# Side-chain swaps in a minibinder against a Populus TF-B3 domain-containing protein

The target is a TF-B3 domain-containing protein from Populus: MNYVSRFDELLDLNALHNWPIKKQLTAEDVNSGRLILSVHDVENYIMPRLPADKSERLSKHCGRTVIDVYDVEKEHRYNMELVRKKNGRYRLEDWDQVALPRDIQAGKGIGMSWVNGMLCFRLLSDQ

The starting binder: NMNEEISEEKYAELMQLVMELKKKDRDAGEALLAEMRGYMKQGIPMTKKISKDIAARANKALQ

Predicted starting complex, target first:
Amino acid sequence: MNYVSRFDELLDLNALHNWPIKKQLTAEDVNSGRLILSVHDVENYIMPRLPADKSERLSKHCGRTVIDVYDVEKEHRYNMELVRKKNGRYRLEDWDQVALPRDIQAGKGIGMSWVNGMLCFRLLSDQ
Amino acid sequence: NMNEEISEEKYAELMQLVMELKKKDRDAGEALLAEMRGYMKQGIPMTKKISKDIAARANKALQ
């Protein structure tokens, strides 16, 4: 069976040059196993695009839902849990799957966008 | 050469194994992840020796 990755077709590099979510990774983001996401970024660029059942689960007090996360550079898909903490802030669990093999250091830039049902990301050039 | 750093692909395979352990035994999986984060923080490369040790411990815990 030939699986032509539709992600390659959907992740046109020109379409992904405009990353709505940009973050400079902190020490916590590389040492905790979690990626911290701002309320603004999640509620403007992720929540509106989630399937209804997932957005409902995430919107509850201390809500959480599993999402697909896609590394556009490595062409690797992961399952990670997006969590809304008690204080209303968000984090992406199981980030070690990316941070450790890619040896990501604090200060590294990351761009993210919700595309075709996945949170797609790439590492950005050093600032 | 057991002191040679493993490839990113081999590291990803090790990570899949450790994540599988975390699903079955959260504390055991998290302990291995914390150890791996410690190596990265200290600048210690993931060598074939270290990766084989971690894999053996993960596989034993999955039994």

All structures and binding outcomes here are computational predictions, not assay results.

1. I'd call Y11W/M15F a heavy loser for predicted binding. In the binder's first helix, Tyr11 and Met15 lie against target Leu100 and Pro101, and Met15 also reaches target Asp96 and Gln97. The mutant cannot be placed reliably, perhaps because the larger rings together crowd this patch.

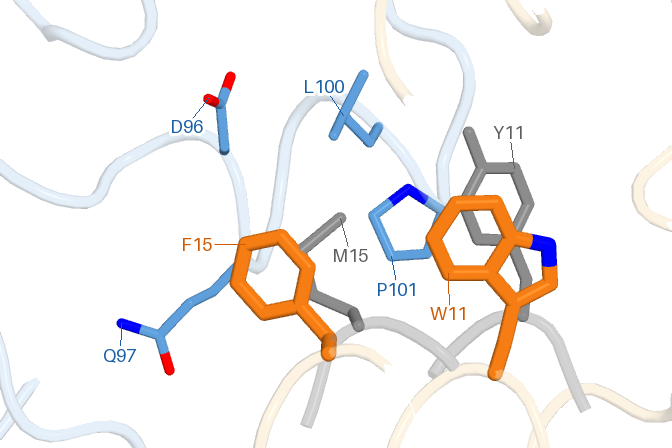
M15F and Y11W beside target Asp96, Gln97, Leu100 and Pro101, with old side chains gray, new ones orange and target residues blue. The close-ups each come from a single predicted structure, whose polar contacts are dashed; only those that persist from model to model count as bonds in the text.

2. Introducing E8T/M40Y is predicted to lower binding sharply. Thr8 keeps target Pro101 but loses Glu8's salt bridge to target Lys74. In the second helix, Tyr40 hydrogen-bonds to target Gln105 and the Ile104 backbone, but gives up Met40's contacts with target Val30 and Leu100. Binder Leu33 and Met36 also disengage, so the new bonds apparently come at too high a price.

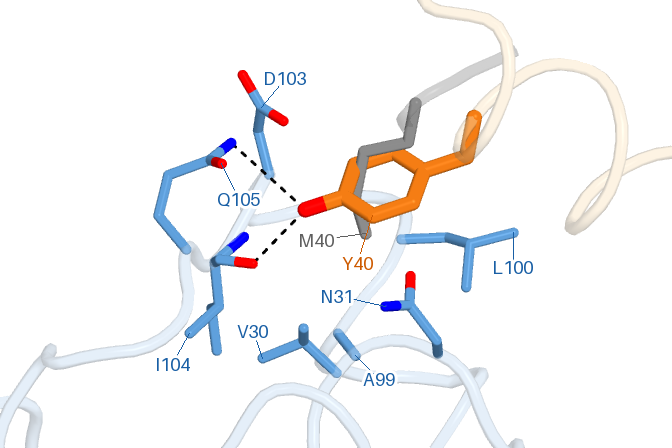
M40Y with target Val30, Leu100, Asp103, Ile104 and Gln105.

3. Following M19Y/M36I, the binder is expected to hold the target less tightly. Tyr19 keeps Met19's contacts with target Asp94 and Gln97 and adds a hydrogen bond to Asp96, but Ile36 only grazes target Leu100, which Met36 rested against. Binder Leu33 loses target Asp96 and binder Arg37 loses target Asn31, which may outweigh the gains.

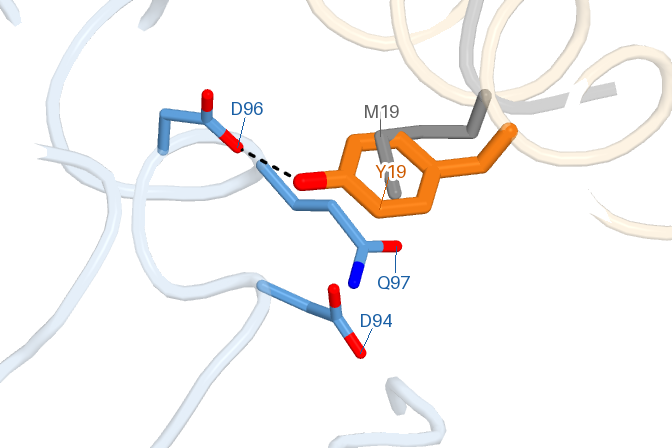
M19Y with target Asp94, Asp96 and Gln97.

4. According to the structural model, Y11H/M40R increases binding. His11 covers target Leu100 and Pro101 as Tyr11 did. Arg40 retains methionine's contacts with target Val30 and Leu100, while adding a salt bridge to Asp103 and hydrogen bonds to the Val30 and Ile104 backbones. A positive tip suits that acid and those carbonyls, though His11 may contribute too. This mutant becomes the incumbent.

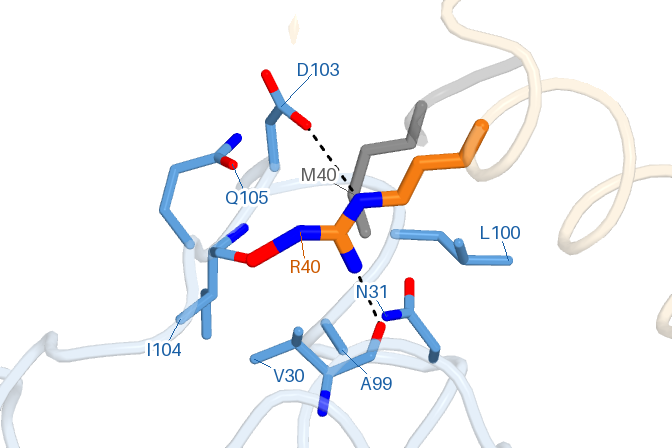
M40R with target Val30, Leu100, Asp103 and Ile104.

5. Against the target, K22R/R37N makes for a much worse predicted binder. Arg22 preserves Lys22's salt bridge to target Asp94. Asn37, short and neutral, replaces Arg37's salt bridge to target Asp96 with a hydrogen bond and loses target Ser32. Binder Met15 and Leu33 also leave Asp96, so I suspect the swap at 37.

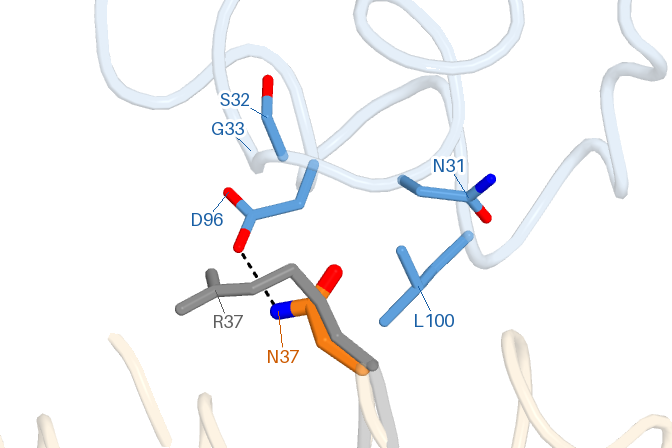
R37N with target Ser32, Asp96 and Leu100.

6. The predicted outcome of M15I/V18I is a gain in binding. Ile15 holds target Gln97, Leu100 and Pro101 but drops Met15's contact with Asp96, and binder residue 18 has no lasting target contact before or after. Binder Gln16 gains a hydrogen bond to target Gln97, and binder Arg37 reaches target Gly33. The branched side chains may seat the helix better, and both are carried forward.

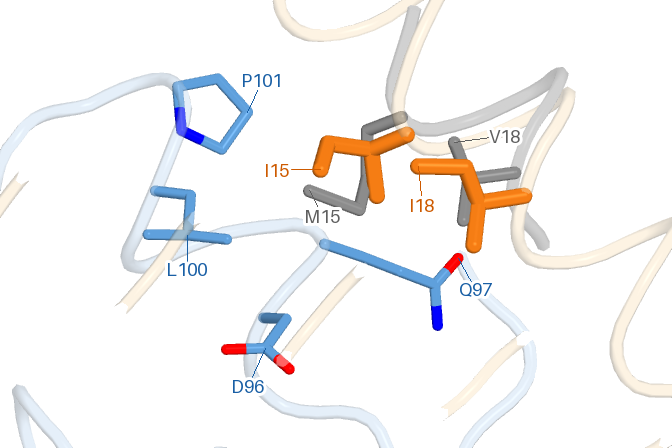
M15I and V18I with target Asp96, Gln97, Leu100 and Pro101.

7. I'd call L33I/R37Q a big loser in the prediction. Binder Leu33 and Arg37 both meet target Asp96 in the incumbent, and the mutant has no dependable placement. Glutamine cannot supply the salt bridge, a plausible cause, although isoleucine's different branching could also matter.

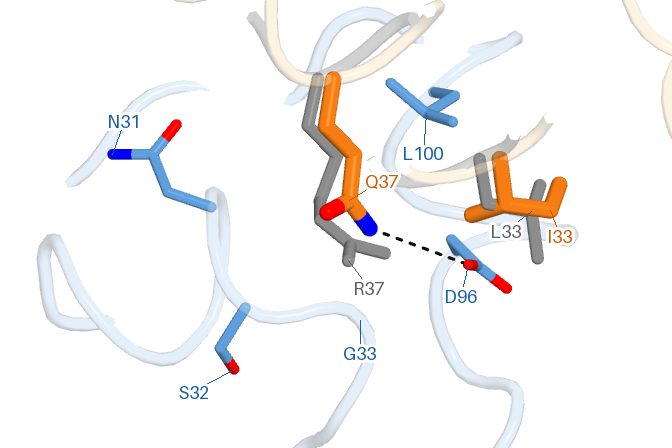
R37Q and L33I with target Ser32, Gly33, Asp96 and Leu100.

8. Introducing A12G/R40F is expected to lower binding. Without Ala12's methyl group, Gly12 scarcely reaches target Pro101, and glycine tends to loosen a helix. Phe40 lies against target Val30, Leu100 and Asp103 but cannot make Arg40's salt bridge or backbone hydrogen bonds. Nonpolar bulk seems a poor substitute there.

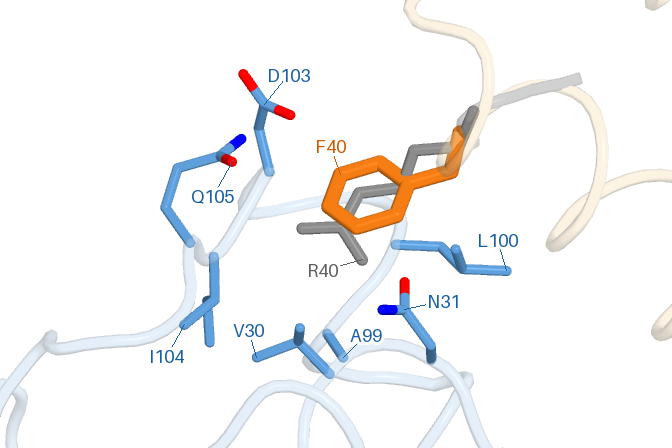
R40F with target Val30, Leu100, Asp103 and Ile104.

9. Following Q16M/K41H, the binder is predicted to bind far less tightly. Met16 only brushes target Gln97, losing Gln16's hydrogen bond, and His41 lets go of target Asn31, which Lys41 touched. Polar contacts at the rim may matter, but these modest changes do not fully explain so large a drop.

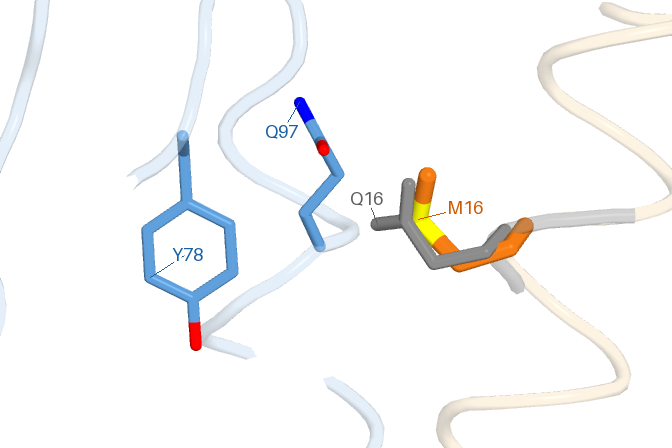
Q16M with target Tyr78 and Gln97.

10. According to the model, I15L/L33F greatly decreases binding. Phe33 meets target Asp96 just as Leu33 did, while Leu15 loses Ile15's contact with target Leu100. Binder Glu8 and Ala12 leave target Pro101, and binder Gln16 loses its bond to target Gln97. The first helix seems to sit less well, despite some new contacts from the second.

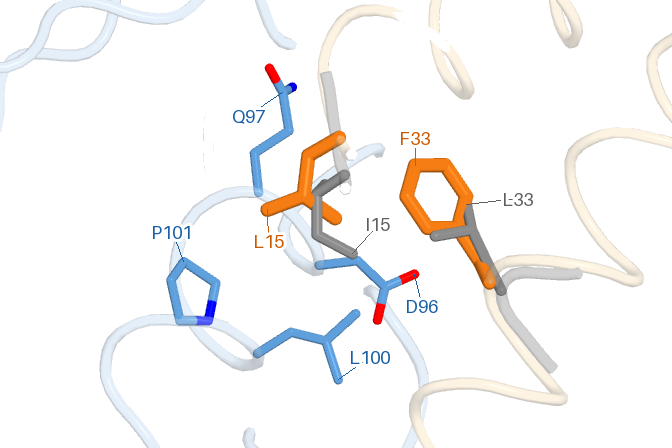
I15L and L33F with target Asp96, Gln97, Leu100 and Pro101.

11. Against the target, M36I/R40K makes for a better predicted binder. Ile36 settles against target Leu100, which Met36 by now only skims. Lys40 keeps Arg40's hydrogen bonds to the target's Val30 and Ile104 backbones and adds the Ala99 backbone, touching Asp103 without a salt bridge. Its compact ammonium group probably fits well among the carbonyls. Ile36 accompanied a loss in mutant 3, so its value may depend on context. This is the new incumbent.

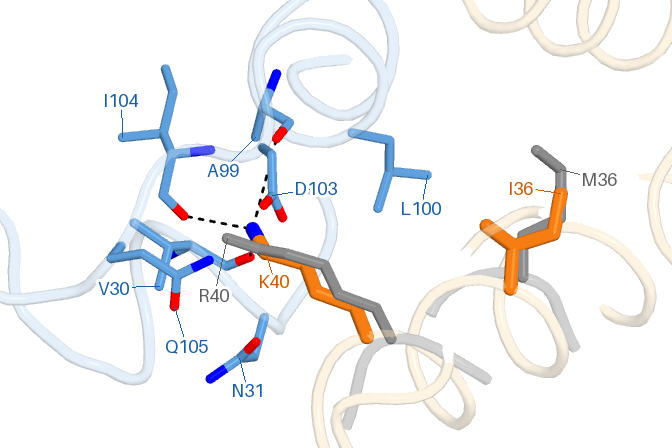
R40K and M36I with target Val30, Ala99, Leu100, Asp103 and Ile104.

12. The computed outcome of I36W/K41N is a large loss of binding. Trp36 still contacts target Leu100, and Asn41 grazes target Asn31, where Lys41 now has no stable contact. Binder Arg37 and Lys40 gain backbone hydrogen bonds, but binder Glu8 loses target Pro101 and Arg102, and binder His11 loses Leu100. The bulky indole may push the first helix away.

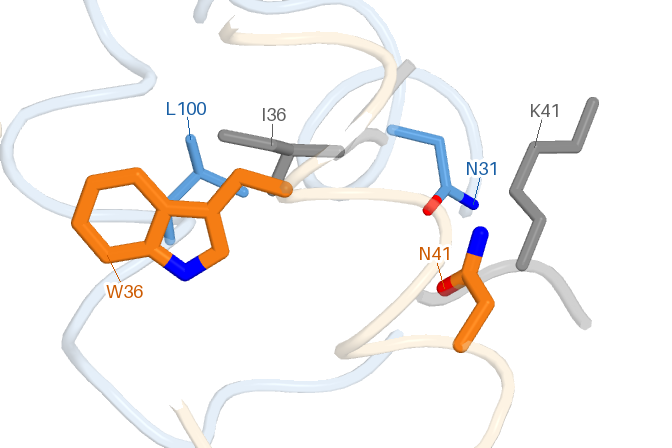
I36W and K41N with target Asn31 and Leu100.

13. I'd call A12I/L33Y a loser by a wide predicted margin. Ile12 keeps Ala12's contact with target Pro101 and extends to His76. Tyr33 hardly meets target Asp96, where Leu33 sat, and binder Arg37 loses target Ser32. Either larger side chain could be disturbing the fit.

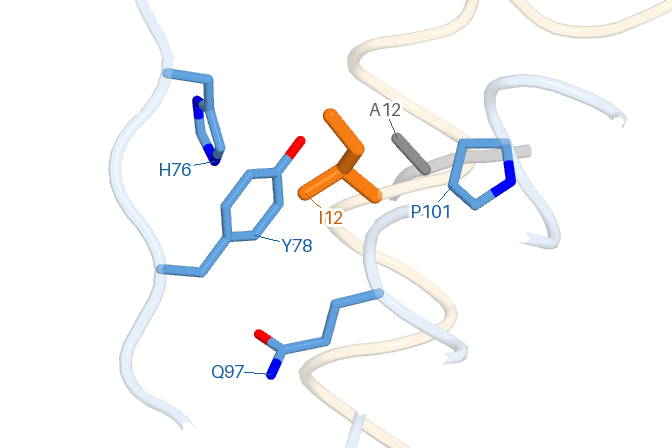
A12I with target His76 and Pro101.

14. Introducing R37D/K40L should, by prediction, lower binding severely. Asp37 would put a negative charge where Arg37 pairs with target Asp96, and Leu40 cannot donate Lys40's hydrogen bonds to the target backbone. The mutant finds no convincing position, consistent with losing both polar anchors.

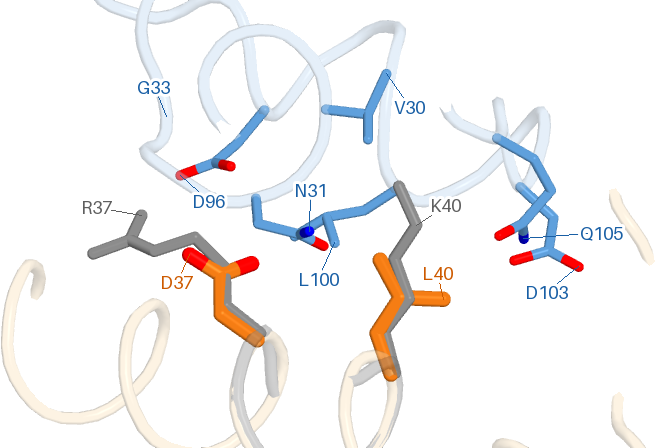
K40L and R37D laid onto the incumbent's pose, with target Val30, Asp96, Leu100 and Asp103.

15. Following E8D/R37E, the binder is expected to bind much more weakly. Asp8 keeps Glu8's charge but has less reach toward target Lys74, while Glu37 would face target Asp96 with a like charge. No trustworthy complex emerges, and I suspect the charge reversal most.

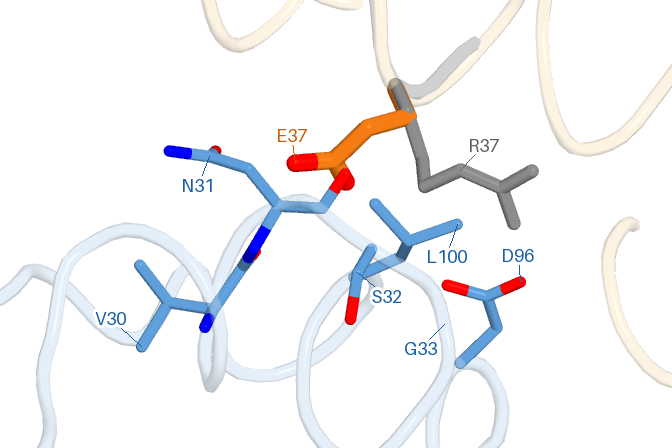
R37E laid onto the incumbent's pose, with target Ser32, Asp96 and Leu100.

16. According to the structural model, H11I/A12I strongly decreases binding. Ile11 keeps target Pro101 but loses His11's contact with Leu100, and Ile12 again reaches target His76. Binder Leu33 leaves target Asp96 and binder Arg37 leaves Leu100, suggesting that these branched side chains shift the second helix as well.

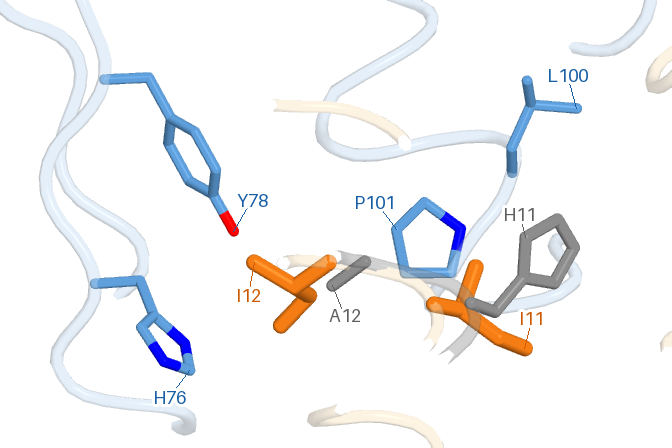
H11I and A12I with target His76, Leu100 and Pro101.

17. Against the target, A12Y/K40Y makes for a far worse binder in the model. Tyr12 abandons target Pro101 for His76, Tyr78 and a hydrogen bond to the Arg77 backbone. Tyr40 touches target Leu100 but forfeits Lys40's backbone bonds, and binder Leu33 and Arg37 lose contacts too. Reaching the target's strand apparently does not repay those losses.

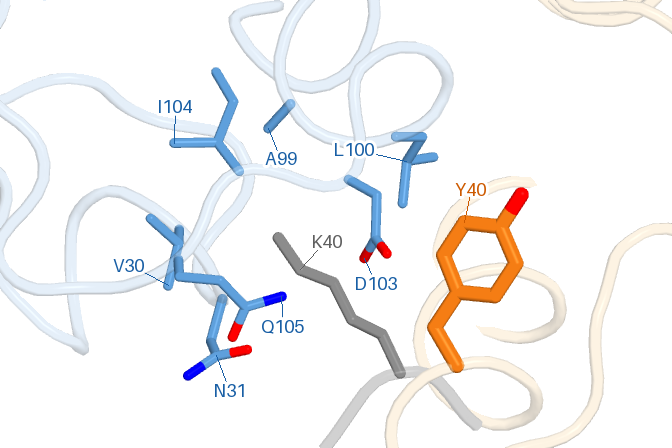
K40Y with target Val30, Ala99, Leu100, Asp103 and Ile104.

The best design is mutant 11, which carries Y11H/M15I/V18I/M36I/M40K. It has a confidently modelled interface and is predicted to bind far better than the start: NMNEEISEEKHAELIQLIMELKKKDRDAGEALLAEIRGYKKQGIPMTKKISKDIAARANKALQ

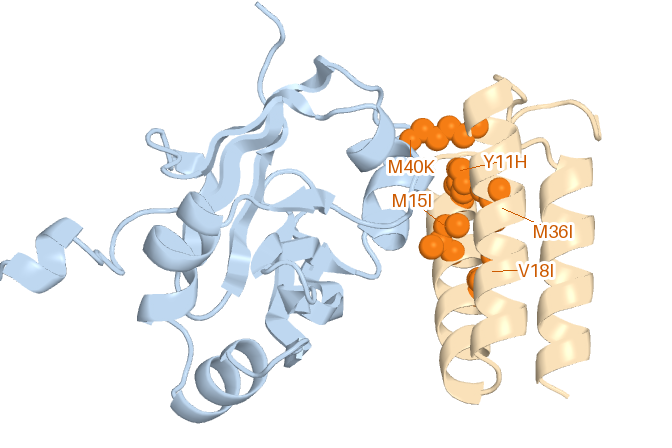
The final complex, with the target pale blue, the binder pale orange and side chains that differ from the start as orange spheres.

Because every mutant pairs two swaps, the preferences at single positions are inferences. The predictions favor covering target Leu100 and Pro101 with modestly sized binder side chains: His11, Ala12, Ile15 and Ile36. Every mutant with tryptophan at 11 or 36, phenylalanine or leucine at 15, or a replacement for Ala12 fares worse.

Around that patch, the predictions favor positive charge on the binder's second helix. Arg37 pairs with target Asp96, and all its neutral or acidic replacements accompany large losses. Position 40 wants lysine or arginine, a long donor that reaches the target's Val30 and Ile104 backbones beside Asp103, rather than an aromatic ring or leucine.

At the edges, the favored binder keeps Glu8 opposite target Lys74, Gln16 and Met19 against target Gln97, Lys22 opposite target Asp94, and Leu33 against target Asp96. The predictions argue against adding bulk to reach new contacts, which repeatedly comes with the loss of existing ones.